Designing a minibinder against a bacterial anti-sigma factor antagonist

This site on a bacterial anti-sigma factor antagonist mixes greasy side chains with hydroxyl groups and positive charges on a mostly helical surface. A binder has to cover the nonpolar parts while compensating any polar group that it cuts off from water.

Target sequence: MKTTFKEEEKNFVMYFEGRLDTAASAEVEKSMAPLYECSGHDIILDCTALEYISSSGLRLFLGLLKAAKPKGSHVYLRNMNEDLRQVFAMTGFINLFEFI

Starting minibinder, 91 residues: SMAVRYAKEAVKLIVIVVKKKKNGEDTSKTVKKAEKVLRKVTDIKALAETAVKEGLTIDELLSVLLDMDDPKAIDKLIEIIYAFHKIKEAQ

A model of the two together, with the target as the first chain:
């Protein structure tokens, strides 16, 4: 599981590559720390190379969403594959996040 | 039987949180109780089946999830939401 952080003019972007399973979640949580300084930016979680997400991984995305909302920052899930999008739709998680 | 007791207690507390949210009441004490009981639950399927039986919806489960702060309880509630969906699909 690999993450890459990129700051753009209007967005913080994090790229997720591989499997965000329970074993990876602690390291990924640490790597997500820059996203929490999000006032003045929106956040893009790029899922182009994201293959799998566990309940622990979803908790990390939810924790970020909860922290970003009072700061006025939107959280977008970009390029999530159809299988994962369908899981999000079926569980109602799609209503919590914005997909691009 | 102990697993069943924790599952029933957890769902009872979740139902109370849902009712309090609908009434605009403070949920913080009840959410903390629910978190504590959820950490003790070992049978996710039994918990999800009990939640279905009590008529909880995925939206209600999500709203309770958003009020939680305990990582272990949050992880279990997410697993319940997945199991809940599978049970509803089979129906």
């Amino acid at each position: 599981m690999k993450t890459t952080f990129k700051e753009e003019e209007k967005n913080f972007v994090m790229y997720f590559e591989g499997r965000l399973d329970t074993a990876a979640s602690a390291e990924v949580e640490k790597s997500m720390a820059p996203l929490y300084e999000c006032s003045g930016h929106d956040i893009i979680l790029d899922c182009t190379a994201l293959e799998y997400i566990s309940s622990s991984g979803l908790r990390l995305f939810l924790g970020l969403l909860k922290a970003a909302k009072p700061k006025g920052s939107h959280v977008y899930l970009r390029n999530m594959n159809e299988d994962l999008r369908q899981v999000f739709a079926m569980t109602g998680f799609i209503n919590l996040f914005e997909f691009i | 039987s102990m697993a069943v007791r924790y599952a029933k207690e957890a769902v009872k507390l979740i139902v109370i949180v849902v009712k309090k949210k609908k009434n605009g009441e403070d949920t913080s004490k009840t959410v903390k109780k629910a978190e504590k009981v959820l950490r003790k639950v070992t049978d996710i399927k039994a918990l999800a089946e009990t939640a279905v039986k009590e008529g909880l919806t995925i939206d209600e489960l999500l709203s309770v999830l958003l009020d939680m702060d305990d990582p272990k309880a949050i992880d279990k509630l997410i697993e319940i939401i997945y199991a809940f969906h599978k049970i509803k699909e089979a129906q």

Every structure here is computed rather than measured, as is every gain, loss or lack of change in binding.

The starting binder presents helices 4 and 5 to the target. Its L62, L65 and I78 meet target F93, its P71, I74 and D75 gather around target R59, and its I81, Y82 and H85 lie along target M90 and T91. Each trial makes a substitution in the parent, the best binder so far.

Trial 1. Problem: What does H85Q do in helix 5? Solution: The variant is predicted to bind much more tightly and becomes the parent. Glutamine stays against target M90 but lacks histidine's hydrogen bond to that residue's backbone. Elsewhere, binder E79 gains a hydrogen bond to target S55, binder L66 meets target L62, and binder Y82 trades target L58 and V87 for M90. The benefit may come from this wider adjustment.

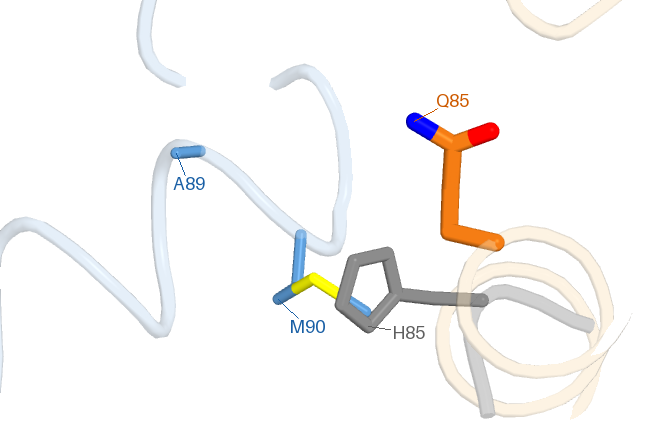
H85Q beside target A89 and M90, with the old side chain gray, the new one orange and target residues blue, as in all close-ups. Dashes in these pictures mark polar contacts in a single prediction; the text goes by what most predictions agree on, which may be fewer bonds.

Trial 2. Problem: How does I74W, also in helix 5, fare? Solution: It is predicted to bind far worse. Isoleucine rests against target R59, whereas the tryptophan variant cannot be placed reliably. Excess bulk is a plausible cause, though there are no dependable contacts to confirm it.

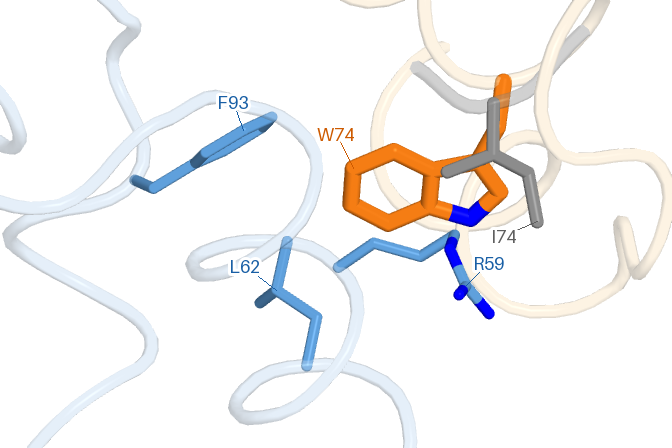
I74W with target R59, L62 and F93.

Trial 3. Problem: What follows from L65V in helix 4? Solution: Much weaker binding is predicted. Leucine lies against target L62 and F93, while valine only grazes target L62 and K66. Both side chains are nonpolar, so the likely issue is reach: valine is a carbon shorter and no longer covers the aromatic ring.

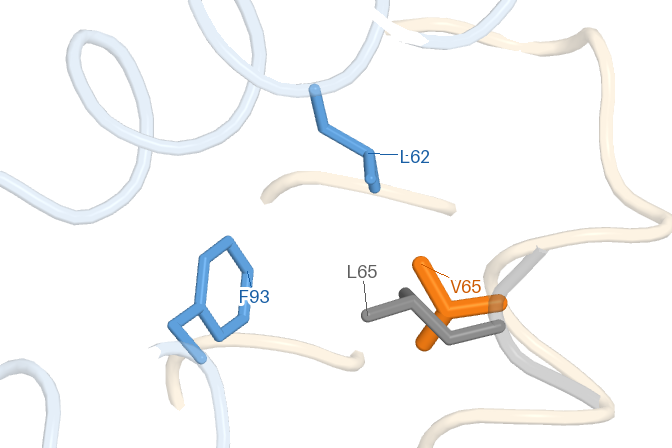
L65V with target L62 and F93.

Trial 4. Problem: What is the effect of I74M? Solution: This binder is predicted to bind better, and M74 is carried forward. Methionine contacts target R59 just as isoleucine does, so the contacts alone do not explain the gain. Its flexible, unbranched chain may settle more easily along the arginine.

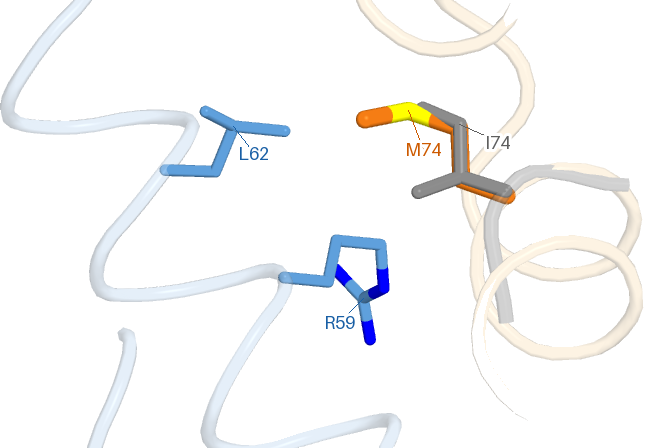
I74M near target R59 and L62.

Trial 5. Problem: How does P71D, near the start of helix 5, compare with the parent? Solution: It is predicted to bind more weakly. Aspartate still touches target R59 and forms a salt bridge with it, but proline's backbone hydrogen bond to R59 disappears. The new negative charge also sits near target E29, and these costs may outweigh the ion pair.

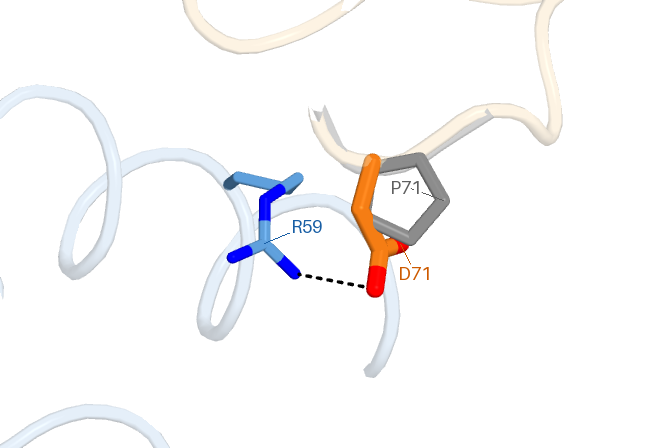
P71D beside target R59.

Trial 6. Problem: What happens with M74Y? Solution: Predicted binding is far worse. Methionine lies along target R59, but with tyrosine no trustworthy bound arrangement emerges. Taken with the tryptophan result, this suggests that the position accommodates an aliphatic chain much more readily than a rigid ring.

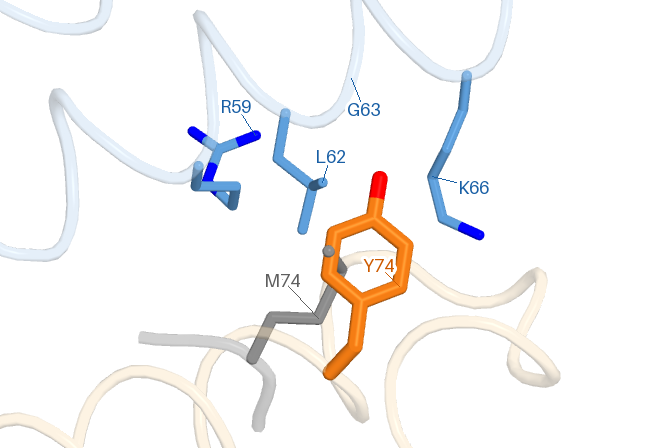
M74Y with target R59, L62, G63 and K66.

Trial 7. Problem: What does D67S do at the end of helix 4? Solution: The variant is predicted to bind about as well as the parent, which is retained. Neither aspartate nor serine makes a lasting contact with the target, which probably explains why removing the charge matters so little.

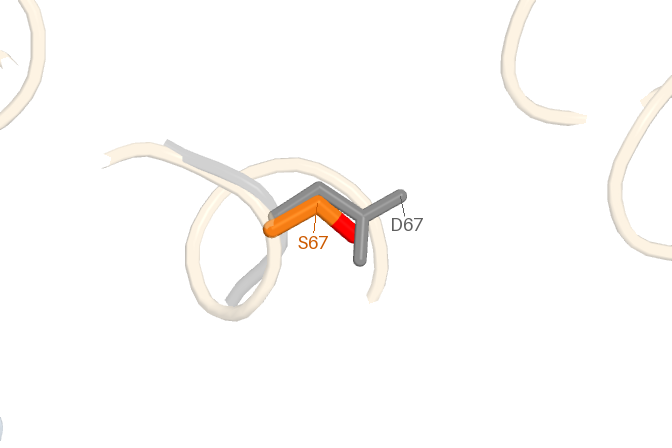
D67S, with no target residue close enough to be drawn.

Trial 8. Problem: How does helix 5 respond to D75T? Solution: The design is predicted to bind worse. Aspartate forms a hydrogen bond to target S56 and a salt bridge with target R59. Threonine touches target S55 and S56 but makes neither bond. A salt bridge gained between binder D69 and target K66 apparently falls short of compensating.

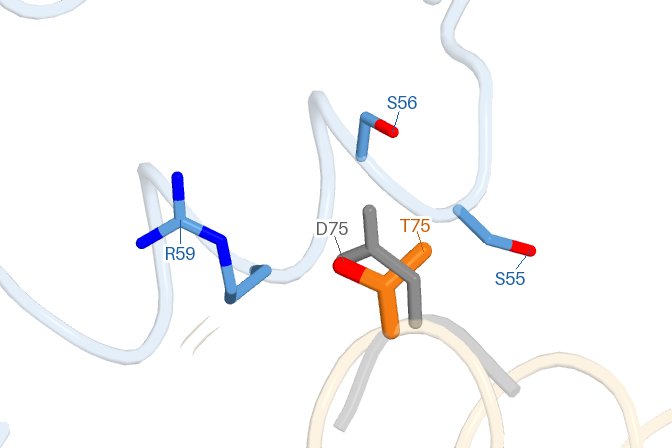
D75T with target S55, S56 and R59.

Trial 9. Problem: What comes of Q85L? Solution: The leucine variant is predicted to bind much more weakly. It keeps glutamine's contact with target M90 and adds target T91, while binder Y82 loses M90. Since glutamine also outperforms histidine, this position may suit a side chain that is both polar and flexible, perhaps because it lets Y82 reach the methionine.

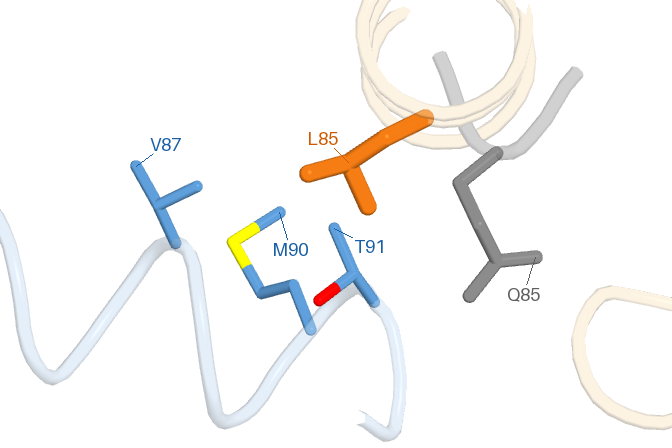
Q85L near target V87, M90 and T91.

Trial 10. Problem: What is the result of I81Q in helix 5? Solution: A large loss in binding is predicted. Glutamine preserves the contact with target T91 and adds a hydrogen bond to its backbone. Binder L62 and Y82 gain target L96 and V87, respectively, but binder Y82 and E89 both leave target M90. The new bond may not repay the cost of removing an amide from water.

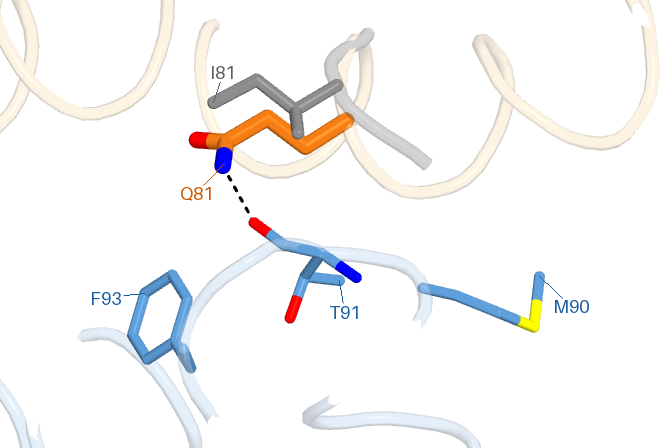
I81Q with target M90, T91 and F93.

Trial 11. Problem: How does Y82W, one residue further along, fare? Solution: It is predicted to bind worse. Tyrosine covers target M90 and T91, whereas tryptophan keeps T91 and spreads over target S54, S55, L58 and V87. Neither it nor binder E89 now touches M90, so the broader footprint may be a poor exchange for covering that methionine.

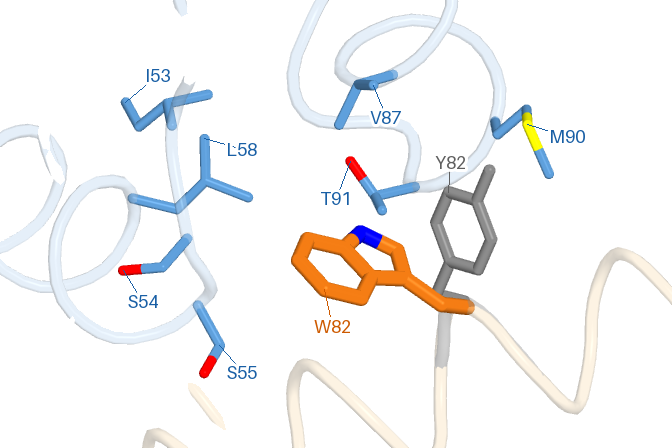
Y82W among target I53, S54, S55, L58, V87, M90 and T91.

Trial 12. Problem: What does E89Y do near the end of helix 5? Solution: The prediction is weaker binding. Glutamate and tyrosine both lean on target M90, and the contacts leave the difference unexplained.

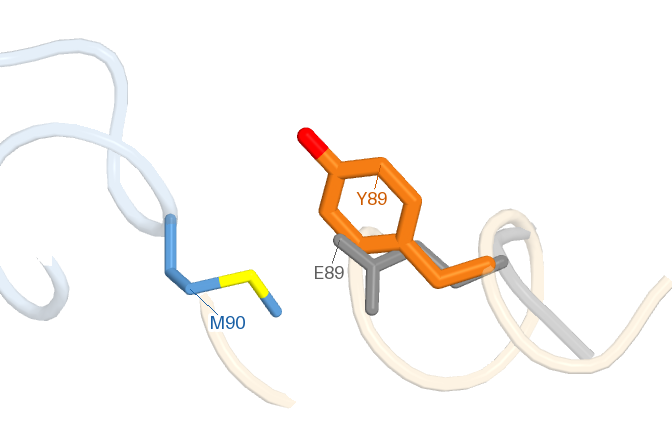
E89Y beside target M90.

Trial 13. Problem: What follows from D75S? Solution: This variant is predicted to bind far more weakly. Serine hydrogen-bonds to target R59 but gives up aspartate's salt bridge, its packing and its bond to target S56. Binder Y82 and E89 also lose target M90, although Y82 gains target L58 and binder D69 pairs with target K66. Both hydroxyl replacements fall short, which points to a need for the carboxylate.

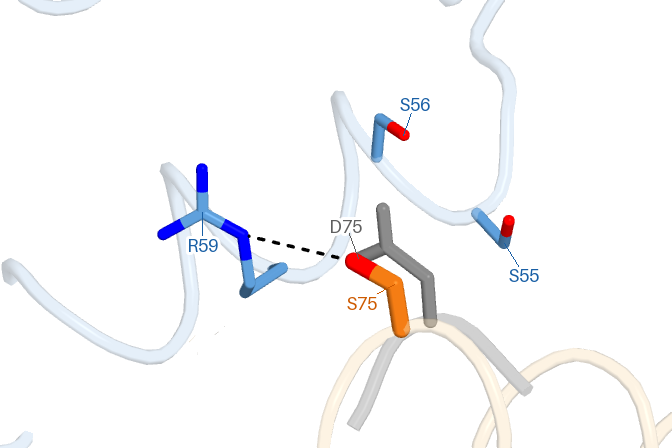
D75S with target S55, S56 and R59.

Trial 14. Problem: How does Y82L compare with the parent? Solution: It is predicted to bind worse. Leucine keeps target T91 but loses target M90, as does binder E89, while binder L62 picks up target L96. A smaller and a larger replacement both lose M90, suggesting that tyrosine's particular shape suits this spot.

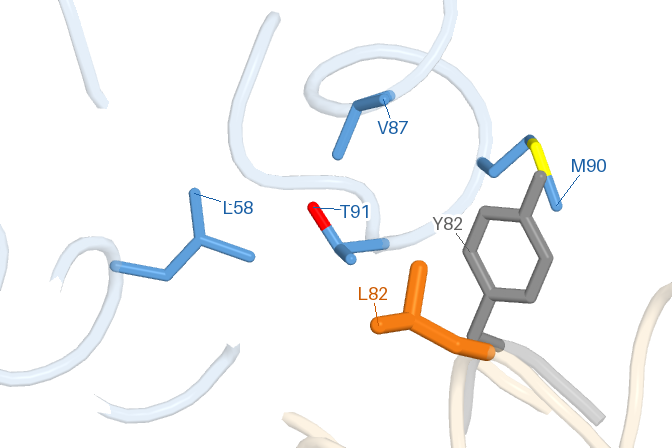
Y82L near target L58, V87, M90 and T91.

Trial 15. Problem: What is the effect of I58Q in helix 4? Solution: The variant is predicted to bind more tightly and takes over as the parent. Isoleucine only brushes target M90, T91 and G92. Glutamine hydrogen-bonds to the M90 backbone and settles against G92, and binder D75 adds a contact with target S55. Glycine leaves the nearby main chain accessible, which probably makes an amide a better partner than a hydrocarbon.

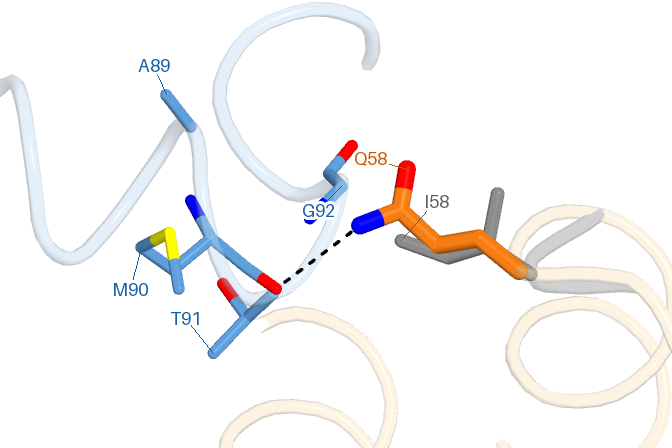
I58Q with target A89, M90, T91 and G92.

Trial 16. Problem: What happens with P71V? Solution: Binding is predicted to be much worse. Valine still touches target R59 but loses the backbone hydrogen bond, as aspartate does. Binder Q58 also slips off target G92, and binder D75 off target S55. Proline's constrained ring may hold the start of helix 5 in a shape that supports that bond.

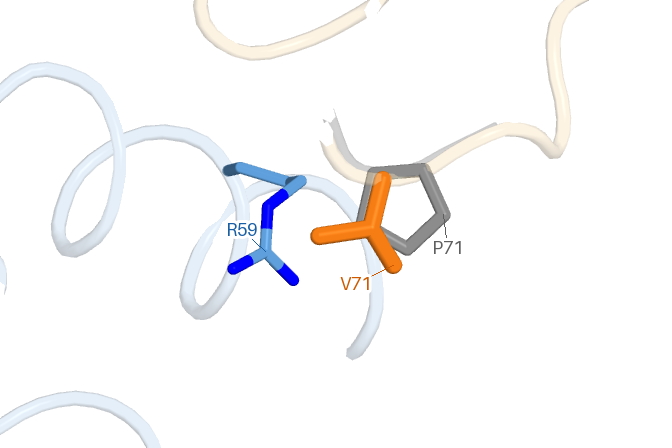
P71V beside target R59.

Trial 17. Problem: What does L62N do in the binder's helix 4? Solution: The design is predicted to bind more weakly. Leucine nestles against target G92, F93 and L96, and asparagine exchanges that packing for a hydrogen bond to the backbone of target T91. Covering this nonpolar patch seems to be worth more than the polar bond.

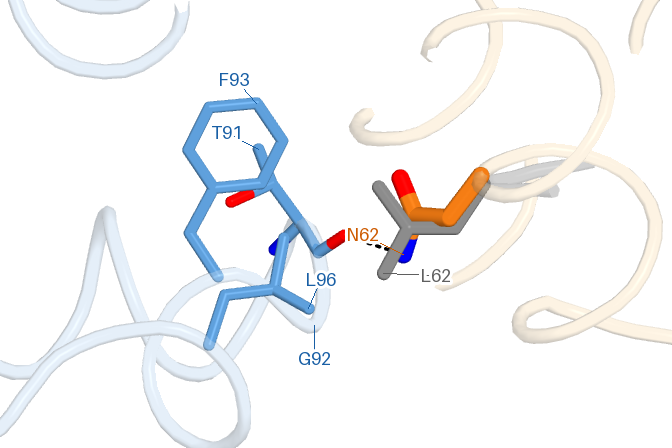
L62N with target T91, G92, F93 and L96.

Trial 18. Problem: How does I81L fare? Solution: It is predicted to bind worse, so isoleucine stays. Both isomers contact target T91. Binder D69 gains a salt bridge with target K66 and binder D75 loses target S55, which gives no clear explanation. The loss is milder than with glutamine, suggesting that nonpolar character and branching both matter.

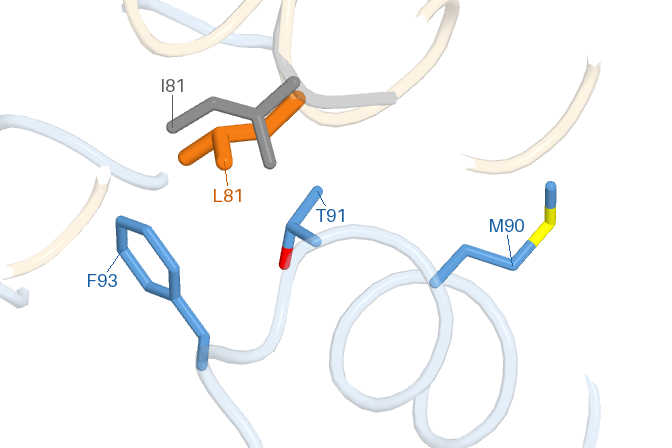
I81L near target M90, T91 and F93.

The best design overall carries I58Q/I74M/H85Q. It is predicted to bind far more tightly than the starting binder, and its interface is modelled with confidence.

Final sequence: SMAVRYAKEAVKLIVIVVKKKKNGEDTSKTVKKAEKVLRKVTDIKALAETAVKEGLTQDELLSVLLDMDDPKAMDKLIEIIYAFQKIKEAQ

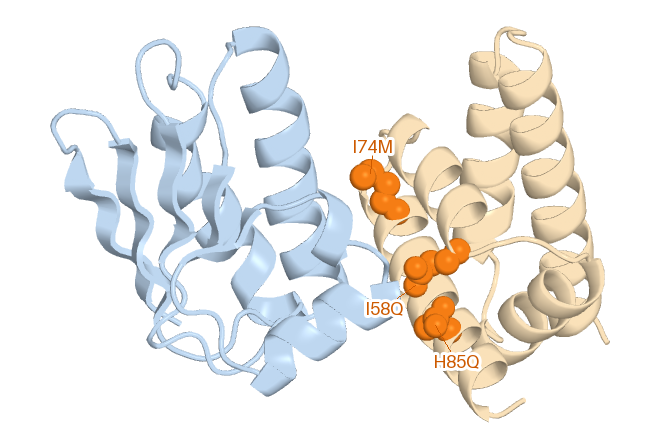
The whole final complex, with the target pale blue, the binder pale orange and the side chains changed by I58Q/I74M/H85Q as orange spheres.

The predictions favor a nonpolar center with carefully placed polar groups around it. Against target F93 and its neighbors, they prefer leucine at binder positions 62 and 65. Binder I78 shares this patch, and the backbones of binder L66 and M68 hydrogen-bond to target K66, though these positions are untested. Around target R59, the preferred binder residues are proline at 71, a flexible methionine at 74 and aspartate at 75, which engages both R59 and target S56.

Along target M90 to G92, the predictions favor a binder with glutamine at 58 to reach the backbone, isoleucine at 81, tyrosine at 82, glutamine at 85 and glutamate at 89. They argue against aromatic rings at 74, a shorter chain at 65, replacing proline at 71, removing the charge at 75, and amides at 62 or 81. An added hydrogen bond or a wider footprint is no guarantee of better predicted binding, particularly when it displaces existing packing.